# Substitutions in a nanobody against a DUF3088 protein

The target is a DUF3088 domain-containing protein from Corallococcus exercitus.

Target sequence: MDTDILFLLKPDFQDAGDEARYFCPSCAYVEGVLGFYPRLRDVVQVRYVDYARPRPAIVELLGEGNQGCPVLVLAPHSRTNKPEWVREHGAHRFITDKVAISQYLAEQHGVGIPH

Starting nanobody, numbered sequentially along the chain: QVQLQESGGGLVQAGGSLRLSCAASERSISDYPRGWFRQGPGKEREFAAAIRWTLRKTYYADSVKGRFTISRDNDKNTVYLQMNSLKPDDTAVYYCAADPDADSGGIRRAGYWQYWGQGTQVTVSS

The predicted pose of the binder on its target:
């Protein structure tokens, strides 16, 4: 059975022209949810991508204008009571907002709702 | 749903100043990189300025550097573009944009940005 795919940036990345190391704060938000509810990793396919763009795994599915992270790509049979969270590219449906992603995970998998 | 709304456009004489604002509807994007792009008559949408949440790093197109200043008020979830020493060539529809992780290499590429406003017209008369 296909599962939803959650794309996150690998942490501890560099940006061009800078020697500092960074993490994606929005990805860290969702990582925190995964850390609170580790069983989510059994029901959502979590995939890590490199910071640098283009991100081929995401672009192939969602196009270059939707490659930001975090992003949750919905499996073909996934449904939500909140269609306003869902964006589309070709045949793929996805959720792009870290808060919406967390609310979707609560809806689908019974984890805590962001307060 | 995420919405961006520009305001502050209008008609101004060459040499004048104008301040654009872009308010975001969702607090979830208050920490996103934000940017301004513009599209002049018969031209493609081009980069003007961008600002990151952390480190307050800013980016400018060479054509506006020194004349335009991007800033943000995170409490109001709003970014601003202060435009000074305006020239007729600055006439364009100005669009604000947001993206969760626009990188320094791609920040100038309009095609990489995820959320867009509807635009506000700036017209600079001679």
């Amino acid at each position: 059975m296909d599962t939803d795919i959650l794309f996150l940036l690998k942490p501890d990345f560099q940006d061009a022209g800078d020697e500092a190391r960074y993490f994606c704060p929005s990805c860290a938000y969702v990582e925190g949810v995964l850390g609170f509810y580790p069983r989510l990793r059994d029901v959502v396919q979590v995939r890590y991508v490199d910071y640098a763009r283009p991100r081929p795994a995401i672009v192939e599915l969602l196009g270059e204008g939707n490659q930001g992270c975090p992003v949750l790509v919905l499996a073909p049979h996934s449904r939500t009571n909140k269609p306003e969270w869902v964006r589309e590219h070709g045949a793929h449906r996805f959720i792009t907002d870290k808060v919406a992603i967390s609310q979707y995970l609560a809806e689908q998998h019974g984890v805590g709702i962001p307060h | 749903q995420v919405q961006l709304q520009e305001s502050g456009g209008g008609l101004v004489q060459a040499g004048g100043s104008l301040r654009l604002s872009c308010a975001a509807s969702e607090r979830s994007i208050s920490d996103y990189p934000r940017g301004w792009f513009r599209q002049g008559p018969g031209k493609e949408r081009e980069f003007a300025a961008a600002i990151r949440w952390t480190l307050r790093k800013t980016y400018y197109a060479d054509s506006v550097k020194g004349r335009f200043t991007i800033s943000r008020d995170n409490d109001k979830n709003t970014v601003y573009l202060q435009m000074n020493s305006l020239k007729p060539d600055d006439t364009a529809v100005y669009y604000c944009a947001a993206d969760p992780d626009a990188d320094s290499g791609g920040i100038r590429r309009a095609g990489y940005w995820q959320y867009w406003g509807q635009g506000t017209q700036v017209t600079v008369s001679s």

All structures and outcomes here are computed predictions, and none has been measured.

1. What do tyrosine in place of the nanobody's Ser28, histidine in place of Gly111 and aspartate in place of Trp113 do? Ser28, in CDR1, hydrogen-bonds to target Asp97 and Lys98; in CDR3, Gly111 bonds backbone to backbone with target Gly65, which Trp113 grazes. The variant is predicted to diminish binding sharply. No reliable pose emerges, perhaps because larger side chains crowd these close approaches.

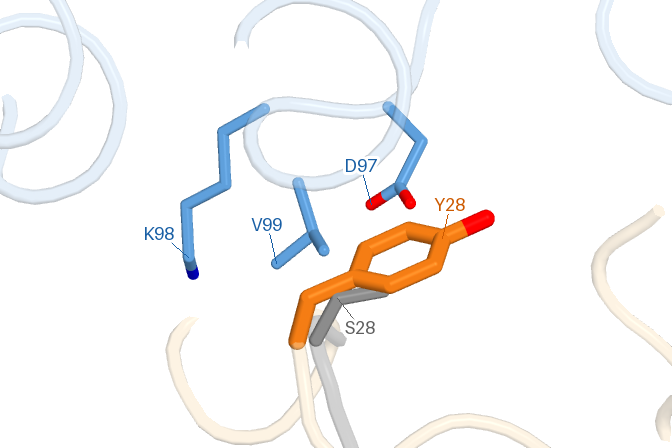
Tyrosine in place of Ser28, overlaid on the earlier pose near Asp97, Lys98 and Val99, with the old side chain gray, the new orange and target residues blue. Each close-up shows one of several predicted models, with close polar atoms joined by dashes; some don't hold up in repeat predictions, and the text doesn't count them.

2. How about alanine in place of Asp99, serine in place of Asp103 and glycine in place of Tyr115? In CDR3, Asp99 salt-bridges target Arg53, Asp103 lies against target Tyr51 and Arg53, and Tyr115 hydrogen-bonds to target Thr96. These substitutions are predicted to be very harmful. The pose becomes uncertain, plausibly because several anchors go at once.

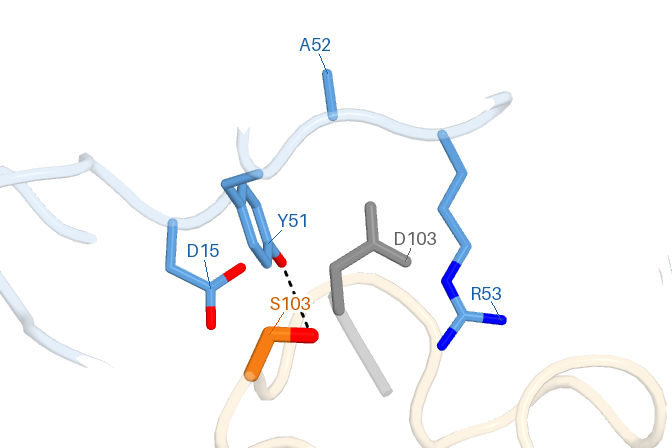
Serine in place of Asp103, near target Asp15, Tyr51 and Arg53.

3. What happens with glutamine in place of Asp101? This CDR3 aspartate salt-bridges target Arg53 and Arg55, touches Leu9 and hydrogen-bonds to the Cys69 backbone. Glutamine is predicted to boost binding, and this variant becomes the template. It keeps the Leu9 and Cys69 contacts, hydrogen-bonds to Arg55 and adds packing against Tyr51, Arg55 and Cys69. The snugger fit may offset the lost salt bridges, including one between binder Asp31 and target Lys98.

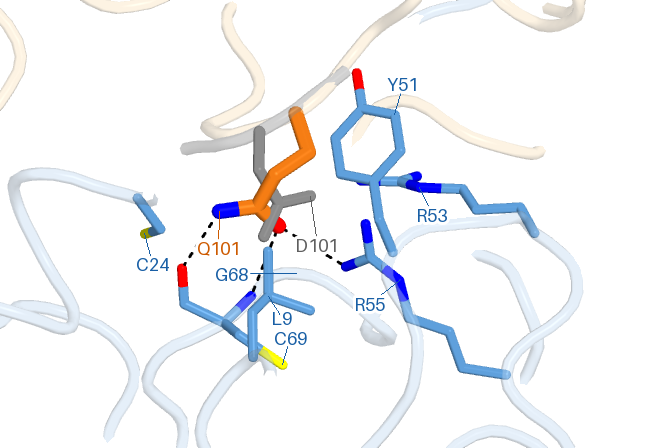
Glutamine in place of Asp101, among target Leu9, Tyr51, Arg53, Arg55 and Cys69.

4. What comes of serine in place of Leu55, lysine in place of Gly111 and aspartate in place of Tyr112? Leu55, in CDR2, grazes target Asp18 and Tyr22, Gly111 bonds to target Gly65, and Tyr112 rests on target Arg53 and Glu64. Predicted binding diminishes greatly, leaving no dependable pose. Trading a ring for a negative charge beside Glu64 is one possible cause.

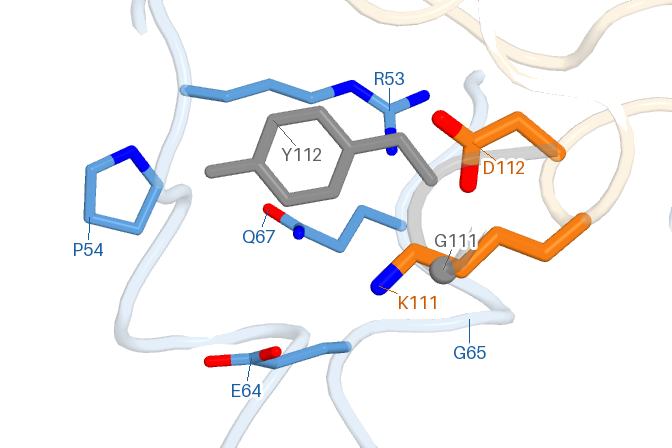
Aspartate in place of Tyr112 and lysine in place of Gly111, near target Arg53, Glu64 and Gly65.

5. How do proline in place of Asp103 and leucine in place of Gln114 fare? Asp103 touches target Tyr51 and sits near the like-charged Asp15, while Gln114 hydrogen-bonds to target Gly68 and Arg87. The pair is predicted to be harmful. Proline settles against Tyr51 and Arg53, and leucine against target Asn66 and Thr96. Both of Gln114's hydrogen bonds disappear, which may outweigh the gains.

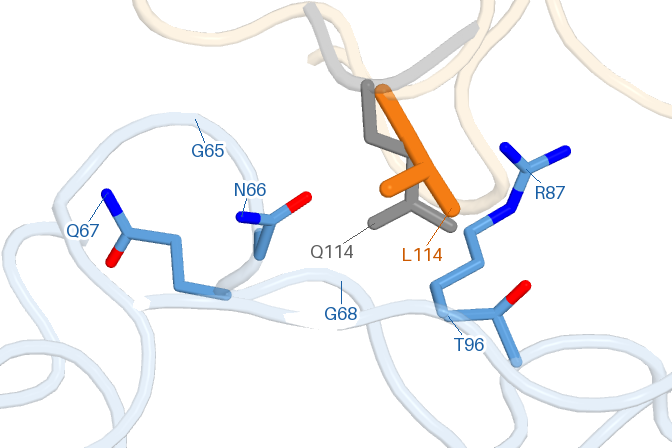
Leucine in place of Gln114, near target Asn66, Gly68, Arg87 and Thr96.

6. What about alanine in place of Pro100 and glycine in place of Asp103? These CDR3 residues lie against target Gly68 and Tyr51, respectively. The model predicts that binding diminishes steeply and finds no trustworthy pose. Both substitutions remove packing surface and add flexibility, which could unsettle the loop.

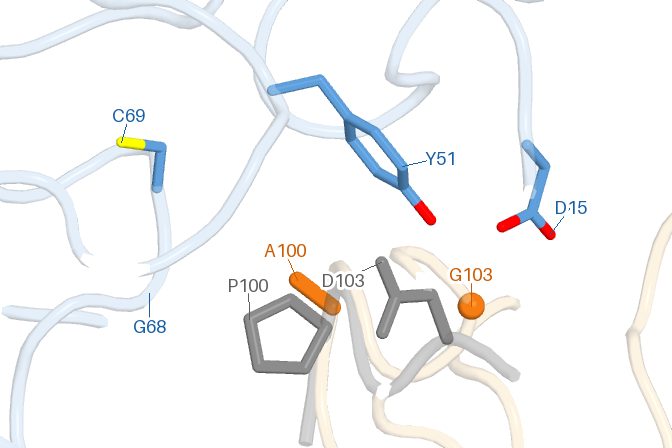
Glycine in place of Asp103 and alanine in place of Pro100, near target Tyr51, Gly68 and Cys69.

7. What is the effect of glutamine in place of Leu55 and proline in place of Gly105? Leu55 brushes target Asp18 and Tyr22, and Gly105 brushes target Ala16. The variant is predicted to be harmless but no improvement, so the template stays. Glutamine only skims Tyr22, while proline leans on Ala16, suggesting tolerant positions at the interface's edge.

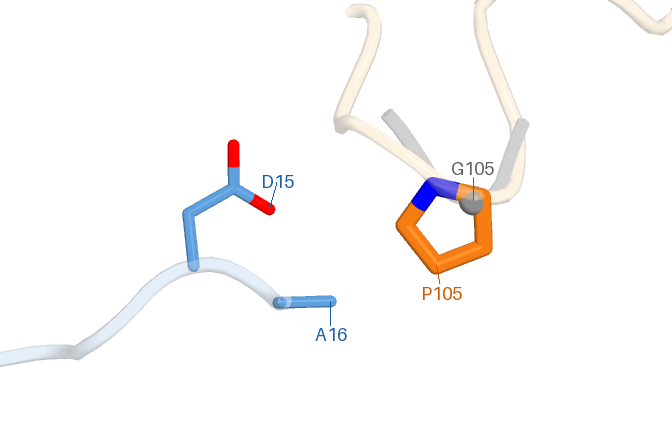
Proline in place of Gly105, beside target Asp15 and Ala16.

8. What follows from asparagine in place of Ser28 and proline in place of Tyr112? Ser28 hydrogen-bonds to target Asp97 and Lys98, while Tyr112 lies against target Arg53 and Glu64 and bonds to Arg53 through its backbone. Together they are predicted to be severely harmful. The pose is unreliable, though losing the aromatic ring is a reasonable suspect.

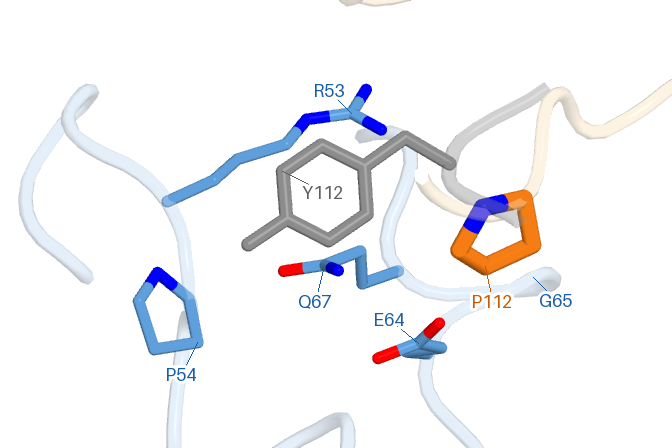
Proline in place of Tyr112, overlaid on the earlier pose near target Arg53 and Glu64.

9. Where do lysine in place of Arg52, tyrosine in place of Leu55 and leucine in place of Gln114 lead? Arg52, in CDR2, salt-bridges target Asp15, Leu55 grazes target Asp18 and Tyr22, and Gln114 bonds to target Gly68 and Arg87. This set is predicted to be helpful and becomes the template. Lysine preserves the salt bridge, tyrosine packs against Tyr22, and leucine covers target Asn66 and Thr96. Unlike in variant 5, Leu114 keeps the backbone bond to Arg87, which may contribute.

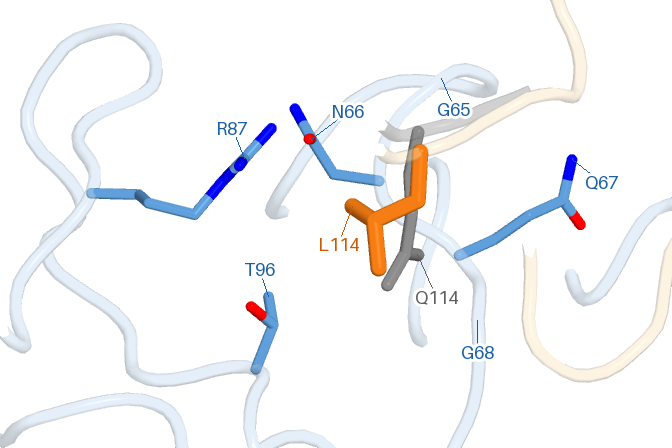
Leucine in place of Gln114, with target Asn66, Gly68, Arg87 and Thr96.

10. What happens with aspartate in place of Gln101, isoleucine in place of Ala102 and proline in place of Asp103? Gln101 sits among target Leu9, Tyr51, Arg55 and Cys69; Ala102 skims target Arg53, and Asp103 skims target Asp15 and Tyr51. The combination is predicted to boost binding and is carried forward. Asp101 regains both arginine salt bridges and adds a backbone bond to Tyr51, Pro103 rests on Tyr51 and Arg53, and Ile102 makes little contact. Aspartate lost to glutamine earlier, so it may work best with an uncharged, rigid neighbor at 103.

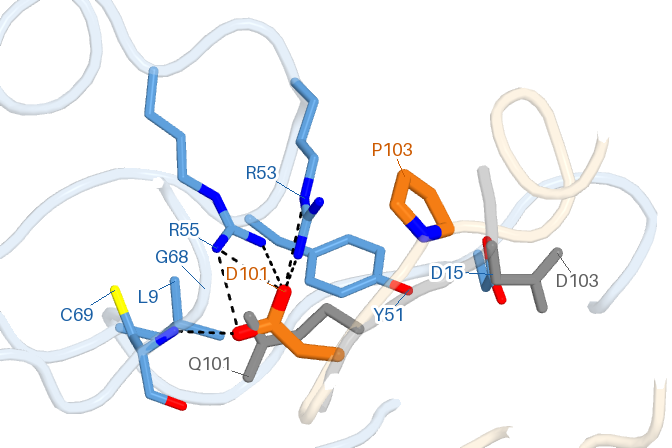
Aspartate in place of Gln101 and proline in place of Asp103, near target Tyr51, Arg53, Arg55 and Cys69.

11. How about tryptophan in place of Pro100 and histidine in place of Tyr112? Pro100 nestles against target Gly68 and Cys69, and Tyr112 against target Arg53 and Glu64. A large drop in binding is predicted, without a credible pose. Tryptophan may not fit proline's space, and histidine offers a smaller ring than tyrosine.

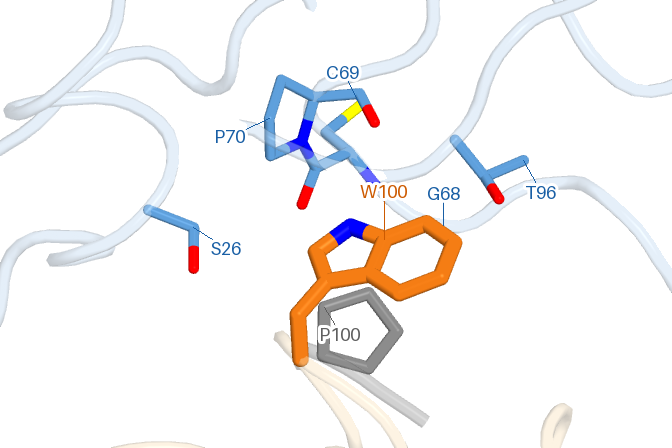
Tryptophan in place of Pro100, near target Ser26, Gly68 and Cys69.

12. What do threonine in place of Ser104 and threonine in place of Gly106 do? In CDR3, Ser104 hydrogen-bonds to target Asp15 through backbone and side chain, while Gly106 has no consistent partner. The pair is predicted to be helpful, giving a new template. Thr104 keeps both bonds and adds packing against target Ala16, probably through its extra methyl group. Thr106 only brushes target Arg53, though it could stiffen the loop.

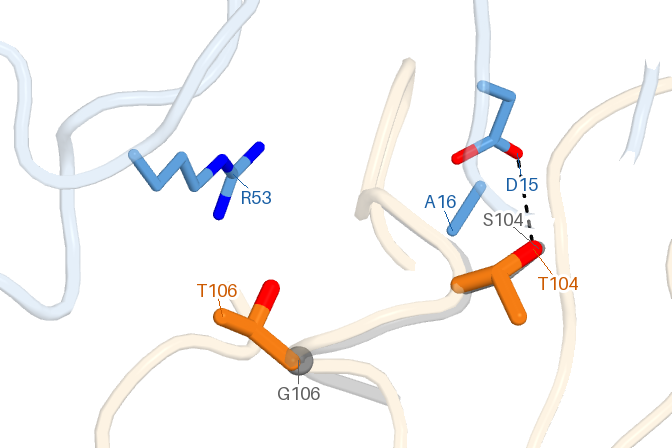
Threonines in place of Ser104 and Gly106, near target Asp15, Ala16 and Arg53.

13. What comes of histidine in place of Tyr55, tyrosine in place of Asp99 and methionine in place of Leu114? Tyr55 now only grazes target Tyr22, Asp99 salt-bridges target Arg53, and Leu114 contacts target Asn66, Arg87 and Thr96. The variant is predicted to diminish binding heavily, and its pose is uncertain. As in variant 2, losing Asp99's charge may be responsible.

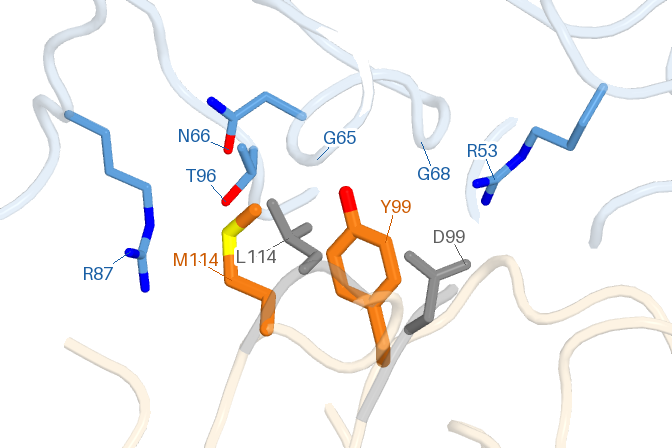
Methionine in place of Leu114 and tyrosine in place of Asp99, near target Arg53, Asn66 and Thr96.

14. How do glutamate in place of Asp31, leucine in place of Ile102 and proline in place of Tyr112 fare? Asp31, in CDR1, skims target Pro25 and Lys98, Ile102 skims target Tyr51 and Arg53, and Tyr112 lies against target Arg53 and Glu64. They are predicted to be strongly harmful. Glu31 has no stable contact, and Leu102 remains marginal. Pro112 retains the Glu64 contact and a backbone bond to Arg53 but stops packing against that arginine, hinting that the ring matters.

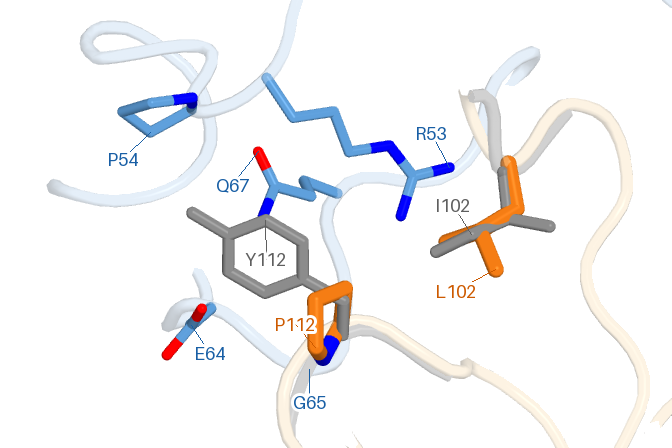
Proline in place of Tyr112 and leucine in place of Ile102, near target Arg53 and Glu64.

15. What about tryptophan in place of Leu114? Leucine covers target Asn66 and Thr96, and its backbone bonds to target Arg87. This single substitution is predicted to diminish binding sharply. Tryptophan also reaches target Gly68, but the Arg87 bond goes, as do the binder's Gly111 bond to Gly65 and Pro100 contact with Cys69. The bulky ring probably pushes CDR3 out of position.

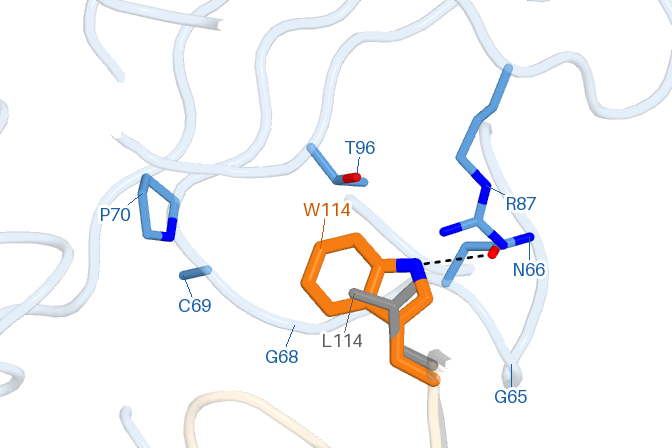
Tryptophan in place of Leu114, among target Asn66, Gly68, Arg87 and Thr96.

The best design is variant 12, predicted to bind far better than the starting nanobody, with a confidently modelled interface. It carries the new residues Lys52, Tyr55, Ile102, Pro103, Thr104, Thr106 and Leu114.

Final sequence: QVQLQESGGGLVQAGGSLRLSCAASERSISDYPRGWFRQGPGKEREFAAAIKWTYRKTYYADSVKGRFTISRDNDKNTVYLQMNSLKPDDTAVYYCAADPDIPTGTIRRAGYWLYWGQGTQVTVSS

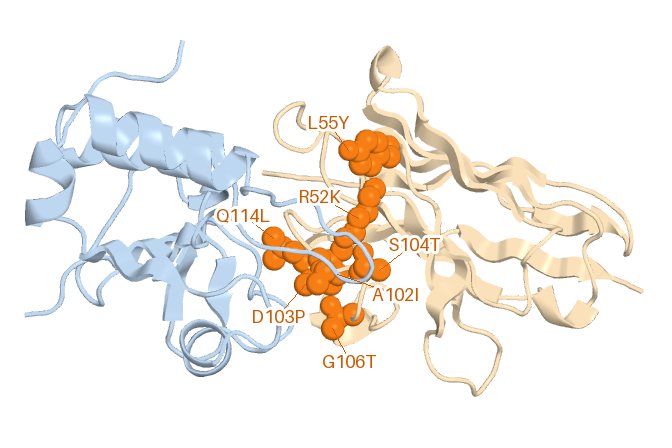
The final complex, with the target pale blue, the nanobody pale orange and side chains that differ from the start as orange spheres.

The predictions favor an interface carried by CDR3 around target Arg53 and Arg55. Binder Asp99 and Asp101 supply negative charge, although glutamine can also serve at 101. Compact prolines at 100 and 103 and the Tyr112 ring provide packing, while Gly111 lets the backbone meet target Gly65. Target Asp15 suits a hydroxyl at 104 and a positive charge at 52. Near target Thr96, the models favor medium-sized Leu114 and hydrogen-bonding Tyr115. Outside CDR3, small, polar Ser28 meets target Asp97, and binder Lys57 pairs with target Asp18.

The clearest thing to avoid is tryptophan's bulk at 114. Every variant altering Ser28, Asp99, Pro100, Gly111, Tyr112 or Tyr115 is also predicted to be much worse, though each includes other substitutions, so individual blame remains uncertain.